Interviewer: The target is a TIGR04452 family lipoprotein from Leptospira.

Target sequence: MKHKIKIILFTIFINYCSITGYEGEKGSEVKKSLSELLISLALADNNTESNLIIVNIFLNRIEDKTYYREDPVADCKKRISYLFLRILDSNFTFQINCNLKAKGYFN

Starting antibody Fv: VH: QVQLVQSGAEVKKPGASVKVSCKAFGYNFTVGLMHWVRQAPGQGLEWVGWIIPHVALTRYAQKFQGRVTMTRDTSISTAYMELSRLRSDDTAVYYCARQEGGYQSLVLAYWGQGTMVTVSS VL: DIQMTQSPSSVSASVGDRVTIACQASQSISSNLNWYQQRPGKAPQLLIYKASTLQSGVPSRFSGSGSGTDFTLTINSLQPEDFATYYCQQNSSYPLTFGGGTKLEIK

Designer: Every structure and effect on binding here is a computed prediction, not a measurement.

Interviewer: With each chain numbered sequentially, the first trial pairs VH H54N in CDR-H2 with VH S105R in CDR-H3. What do the old residues touch, and what happens?

Designer: VH His54 lies against target Ser33, Glu36 and Leu37, hydrogen bonding to Glu36 and the Ser33 backbone. VH Ser105 touches target Asn46 and bonds to Thr48 and the Asp45 backbone. The pair is computed to be favorable and becomes the baseline. VH Asn54 keeps target Glu36 and Leu37, while VH Arg105 only grazes the surface. The gain may lie elsewhere: VH Ile52 reaches target Phe84, and VH Arg59 and VL Lys50 bond to the backbones of target Ile87 and Asn46, respectively.

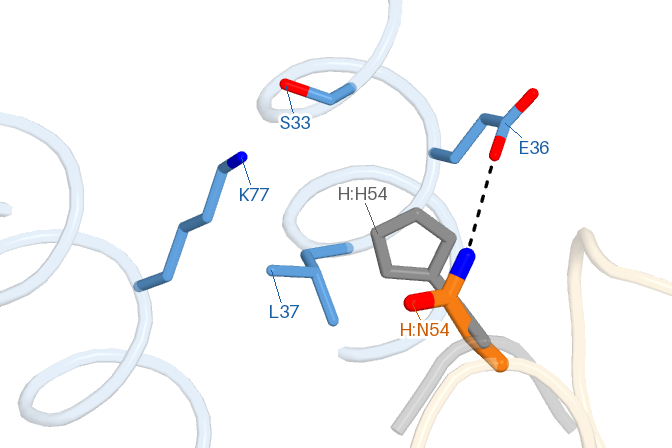
VH H54N is shown with the old side chain gray, the new one orange, and target Ser33, Glu36, Leu37 and Lys77 blue. Here and below, any dashes link polar atoms that lie close in one sampled model; some don't hold up in repeat predictions, and the text doesn't count them.

Interviewer: What about VH I52V in CDR-H2 with VH L106I in CDR-H3?

Designer: VH Ile52 rests on target Phe84, and VH Leu106 on target Ala44 and Asp45. This trial is computed to be favorable, so both mutations carry forward. The valine retains Phe84. The new isoleucine adds target Asn46 and Leu88, and its backbone hydrogen bonds to Asn46. Branching closer to the backbone may fit this site better, though neither mutation is tested alone.

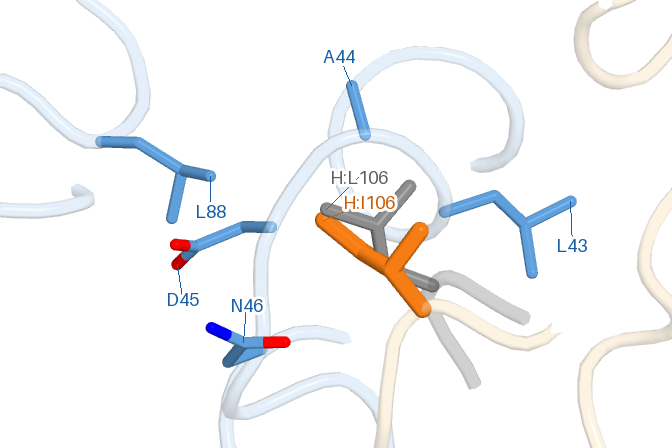
VH L106I is shown with target Leu43, Ala44, Asp45, Asn46 and Leu88.

Interviewer: How does VH G32L in CDR-H1 fare with VH W50F in CDR-H2?

Designer: The VH Gly32 backbone bonds to target Ser40, and VH Trp50 touches target Phe84. The change is computed to be about neutral, and the baseline stays. Both new residues make only faint contact, but neighbors may compensate: the VH Val31 backbone picks up Ser40, and VH Leu33 meets Phe84.

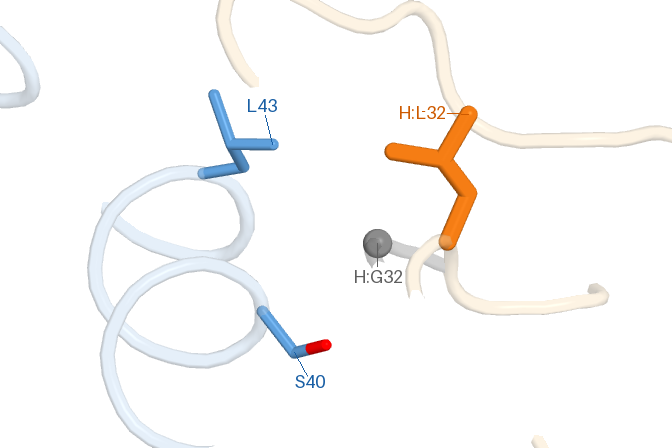
VH G32L is shown with target Ser40 and Leu43.

Interviewer: And VH V55E in CDR-H2 with VL S92V in CDR-L3?

Designer: VH Val55 sits against target Leu37, while VL Ser92 brushes target Asn46 and Leu88. The pair is computed to be unfavorable and is dropped. Both replacements keep those contacts, so the contacts don't explain it. Placing a charge beside a hydrophobic leucine may carry a desolvation cost.

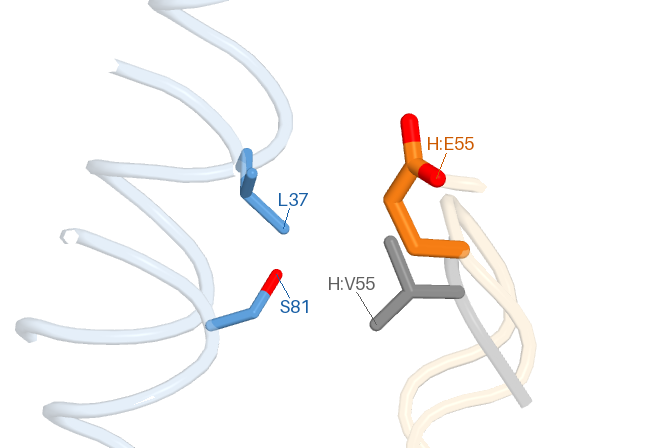
VH V55E is shown with target Leu37 and Ser81.

Interviewer: What comes of VH V31K in CDR-H1 with VL Y94G in CDR-L3?

Designer: VH Val31 contacts target Glu36 and Ile39. VL Tyr94 leans on target Leu88 and bonds to the Ala44 backbone. The result is computed to be strongly unfavorable, and the antibody can no longer be placed reliably. Glycine removes the ring and may loosen the loop, but the lysine could also contribute.

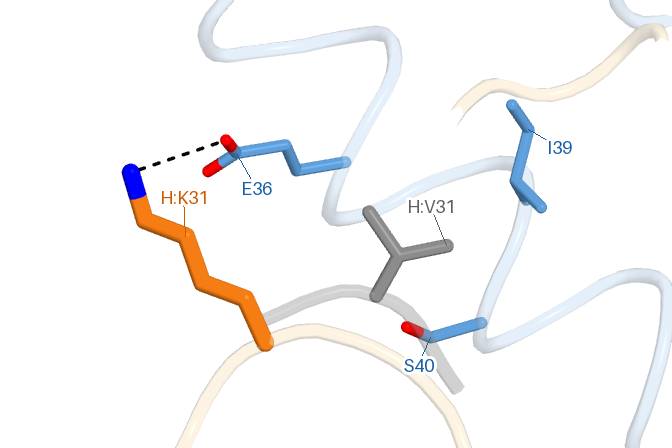
VH V31K is shown with target Glu36, Ile39 and Ser40.

Interviewer: How about VH L33T in CDR-H1 with VL N91Y in CDR-L3?

Designer: VH Leu33 covers target Leu43 and Ala44, and VL Asn91 bonds to target Asn46 through both backbone and side chain. This too is computed to be strongly unfavorable, with no dependable binding geometry. Plausibly, threonine offers too little hydrophobic surface, or tyrosine is too large for the polar site.

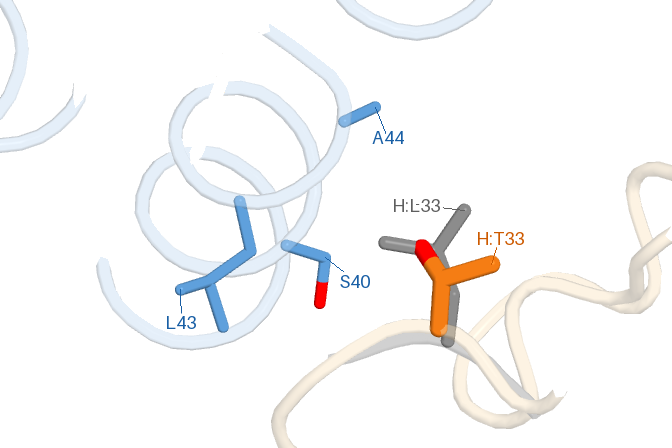
VH L33T is laid onto the earlier design's pose, with target Ser40, Leu43 and Ala44.

Interviewer: What happens with VH G32H and VH V52W?

Designer: VH Gly32 makes its backbone bond to target Ser40, and VH Val52 touches target Phe84. Together the mutations are computed to be strongly unfavorable, so the baseline stands. The modelled complex is too uncertain to read contacts from. Both add considerable bulk, which suggests crowding against the target's helices.

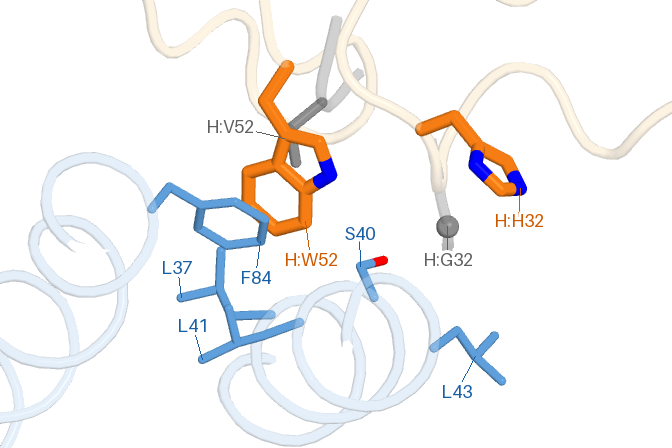
VH V52W and VH G32H are shown with target Leu37, Ser40, Leu41, Leu43 and Phe84.

Interviewer: What about the reversion VH R105S with VL N32Y in CDR-L1?

Designer: VH Arg105 lies against target Asn46 and bonds to its backbone, while VL Asn32 hardly reaches that residue. The combination is computed to be favorable and becomes the baseline. VL Tyr32 now rests against Asn46, and VH Ser105 pairs with it backbone to backbone. New bonds join the VH Thr30 backbone to target Ser40 and VH Gln99 to the target Ala44 backbone, although VL Tyr94 loses its bond there. The ring and the smaller serine may together enclose Asn46 more snugly.

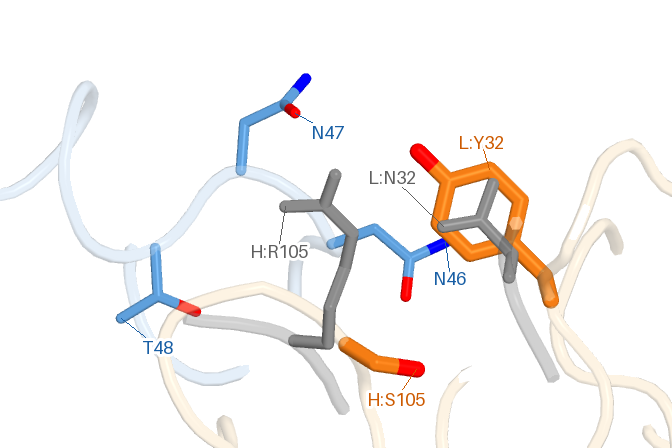
VH R105S and VL N32Y are shown with target Asn46, Asn47 and Thr48.

Interviewer: And VH Y103K with VH S105Y, both in CDR-H3?

Designer: VH Tyr103 has no consistent target contact, and VH Ser105 has that backbone bond to target Asn46. The trial is computed to be strongly unfavorable. The lysine skims target Thr48, and the new tyrosine touches Asn46 without the bond. VH Ile106 loses its packing there, and VH Gln99 its bond to target Ala44, so the loop may sit less well.

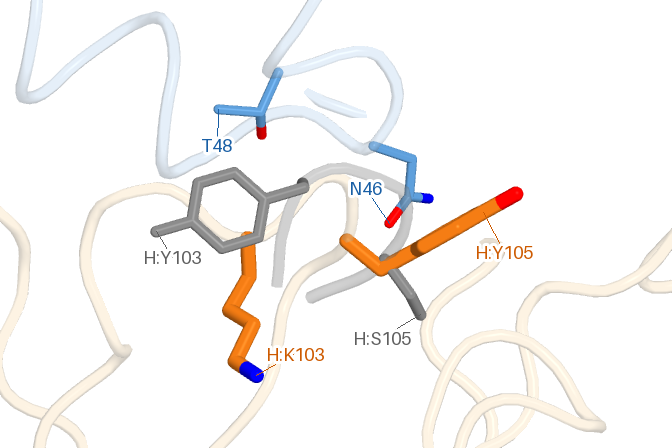
VH Y103K and VH S105Y are shown with target Asn46 and Thr48.

Interviewer: How does VH V52I do with VH Y103T?

Designer: VH Val52 meets target Phe84, while VH Tyr103 has no lasting partner on the target. These mutations are computed to be strongly unfavorable. Their own contacts are unchanged, yet VH Arg59, Gln99 and Ser105 each lose a bond to the target backbone. Tyr103 may support the shape of CDR-H3, though the isoleucine could share the blame.

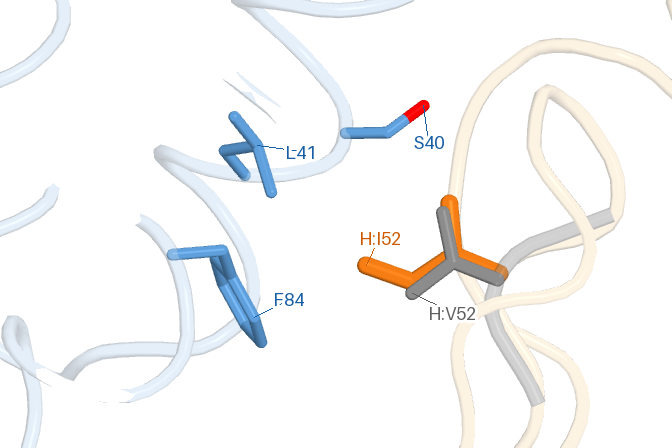
VH V52I is shown with target Ser40, Leu41 and Phe84, the old binder laid onto the new pose.

Interviewer: What of VH T30L in CDR-H1 with VL N91R?

Designer: VH Thr30 bonds to target Glu36 and, through its backbone, Ser40. VL Asn91 bonds to target Asn46. Replacing them is computed to be strongly unfavorable. Leucine keeps the backbone bond but has no hydroxyl for Glu36. Arginine scarcely meets Asn46, and VH Ser105 and Ile106 lose their bonds to it too. A new salt bridge from VL Lys50 to target Glu49 apparently cannot make up for that network.

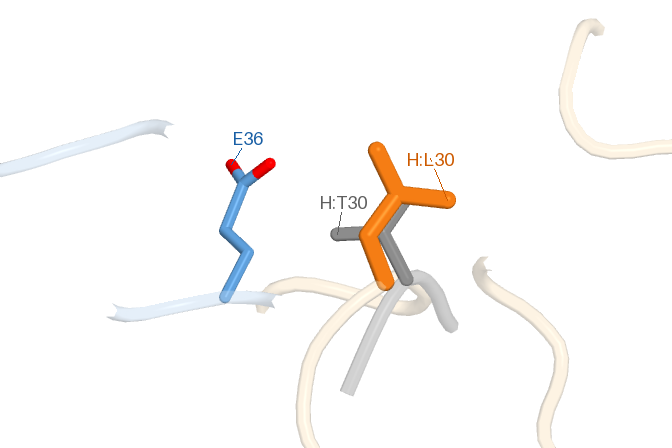
VH T30L is shown with target Glu36.

Interviewer: What about VH I106S with VL Y32S?

Designer: VH Ile106 spans target Ala44, Asp45, Asn46 and Leu88, and VL Tyr32 flanks Asn46. The pair is computed to be unfavorable. VH Ser106 touches target Leu43 and bonds to Thr48 and the Asp45 backbone, while VL Ser32 bonds to Asn46. These bonds probably don't repay the lost packing and the bonds lost at VH Thr30, Gln99 and Ser105.

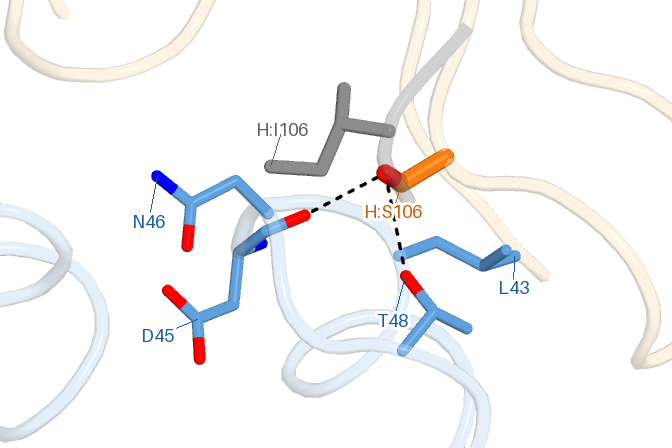
VH I106S is shown with target Leu43, Asp45, Asn46 and Thr48, the old binder laid onto the new pose.

Interviewer: And VH S105G with VL Y32D?

Designer: Both old residues engage target Asn46, the serine by its backbone and the tyrosine by packing. The outcome is computed to be unfavorable. Glycine preserves the backbone bond, and aspartate both touches and bonds to Asn46. However, VH Thr30 loses target Ser40 and VH Gln99 loses target Ala44, suggesting a poorer overall fit.

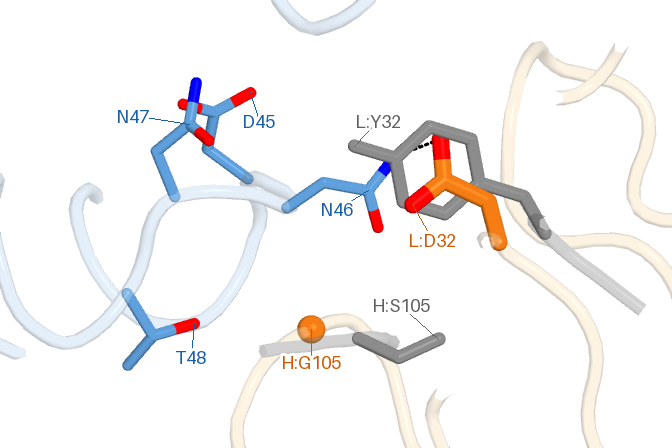
VH S105G and VL Y32D are shown with target Asp45, Asn46, Asn47 and Thr48.

Interviewer: What follows from VL Y32N with VL S93H in CDR-L3?

Designer: VL Tyr32 lies against target Asn46, and VL Ser93 just grazes target Leu88. This is computed to be unfavorable, leaving the baseline unchanged. Histidine remains as peripheral as serine, while asparagine gives up most of the Asn46 contact. VH Thr30, Gln99 and Ser105 lose the bonds that appeared alongside the tyrosine, suggesting that its ring helps seat the wider interface.

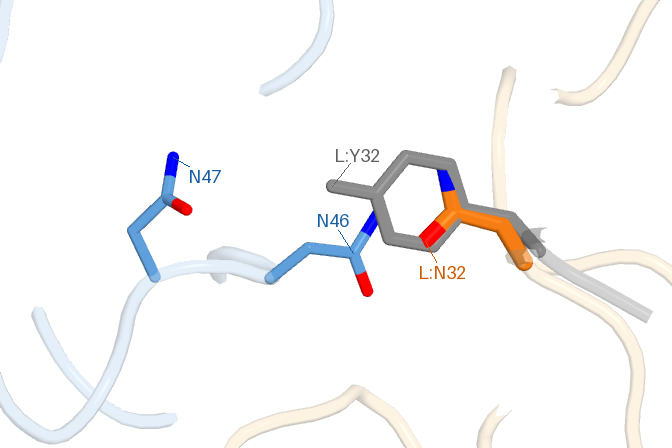
VL Y32N is shown with target Asn46 and Asn47.

Interviewer: How about VH R59S in CDR-H2 with VH G101K in CDR-H3?

Designer: VH Arg59 forms a salt bridge with target Asp89 and bonds to the Ile87 backbone. VH Gly101 lightly contacts target Leu43 and Thr48. The trial is computed to be strongly unfavorable, and no trustworthy placement emerges. Losing the charge pair could be responsible, as could forcing lysine into a glycine's space.

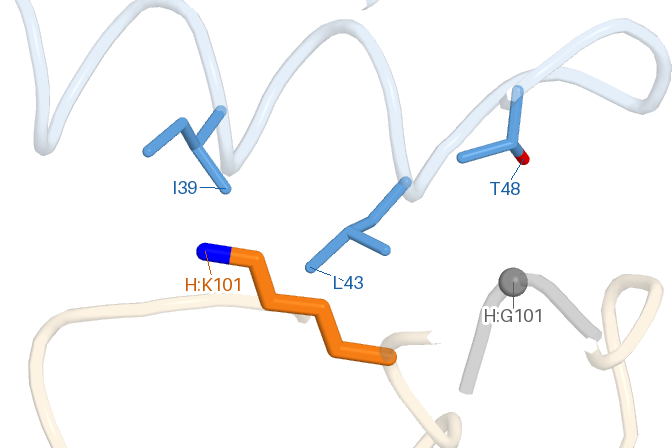
VH G101K is laid onto the earlier design's pose, with target Ile39, Leu43 and Thr48.

Interviewer: What happens with VH N28Y in CDR-H1 and VH W50L?

Designer: VH Asn28 brushes target Glu36, and VH Trp50 sits against target Phe84. Changing both is computed to be strongly unfavorable. Neither replacement holds a contact, and VH Gln99 and Ser105 each lose a bond. Since phenylalanine at VH 50 is tolerated in a neutral pair, an aromatic ring may matter there.

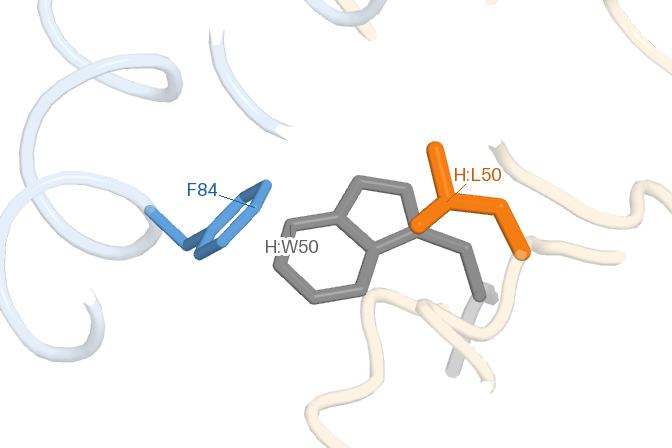
VH W50L is shown with target Phe84.

Interviewer: And VH Q99Y with VH Y103T, both in CDR-H3?

Designer: VH Gln99 bonds to the backbones of target Leu43 and Ala44, while VH Tyr103 makes no stable contact. The pair is computed to be strongly unfavorable. The new tyrosine rests on Leu43 without those bonds, and threonine stays unengaged. The antibody shifts, costing VH Thr30 its bond to target Glu36 and VH Trp50 its contact with target Phe84. Either mutation could be reshaping the loop.

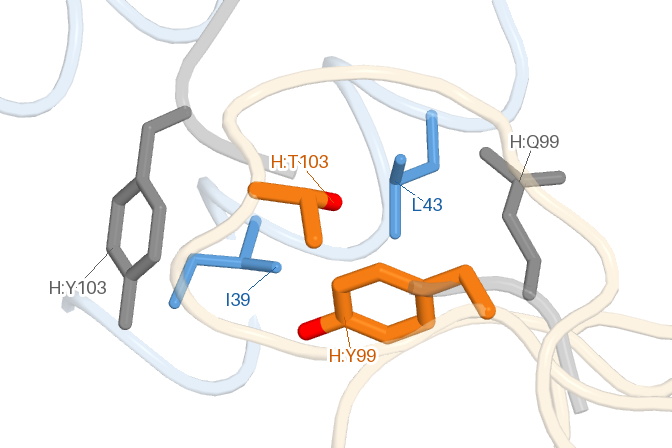
VH Q99Y and VH Y103T are shown with target Ile39 and Leu43, the old binder laid onto the new pose.

Interviewer: Which design comes out best overall?

Designer: The baseline carrying VH I52V, H54N and L106I with VL N32Y, and with VH 105 back to serine. It is computed to be far more favorable than the start, with a confidently predicted interface.

Its sequence: VH: QVQLVQSGAEVKKPGASVKVSCKAFGYNFTVGLMHWVRQAPGQGLEWVGWIVPNVALTRYAQKFQGRVTMTRDTSISTAYMELSRLRSDDTAVYYCARQEGGYQSIVLAYWGQGTMVTVSS VL: DIQMTQSPSSVSASVGDRVTIACQASQSISSYLNWYQQRPGKAPQLLIYKASTLQSGVPSRFSGSGSGTDFTLTINSLQPEDFATYYCQQNSSYPLTFGGGTKLEIK

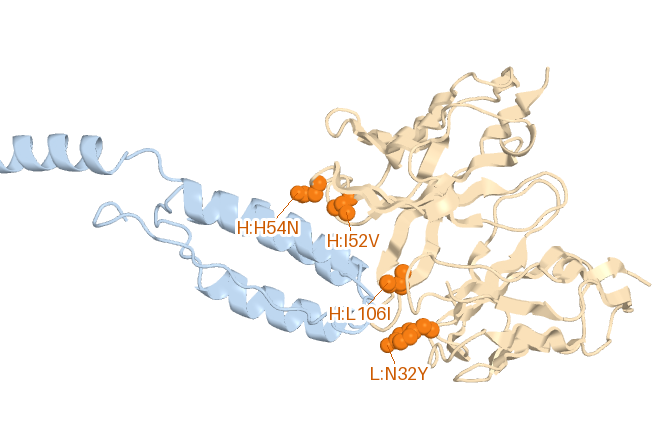
The whole final complex shows the target pale blue and the binder pale orange, with side chains that differ from the start as orange spheres.

Interviewer: What does this target want from a binder?

Designer: The predictions favor surrounding target Asn46 with an aromatic ring at VL 32, a hydrogen-bonding amide at VL 91, serine at VH 105 and a branched hydrophobe at VH 106. They favor nonpolar cover for target Phe84 from VH Leu33, Trp50, Val52 and Leu57, for target Leu37 from VH Val55, and for target Leu88 from VL Tyr94. The polar anchors are VH Thr30 and Gly32 at target Glu36 and Ser40, VH Gln99 at the target backbone, and a positive VH Arg59 opposite target Asp89.

They also favor keeping VH Tyr103, despite its lack of steady contact. They argue against bulk at VH 52 or VL 91, a negative charge at VH 55, and trading the packing around Asn46 for small polar side chains. Because the mutations all come in pairs, each single-position preference remains an inference.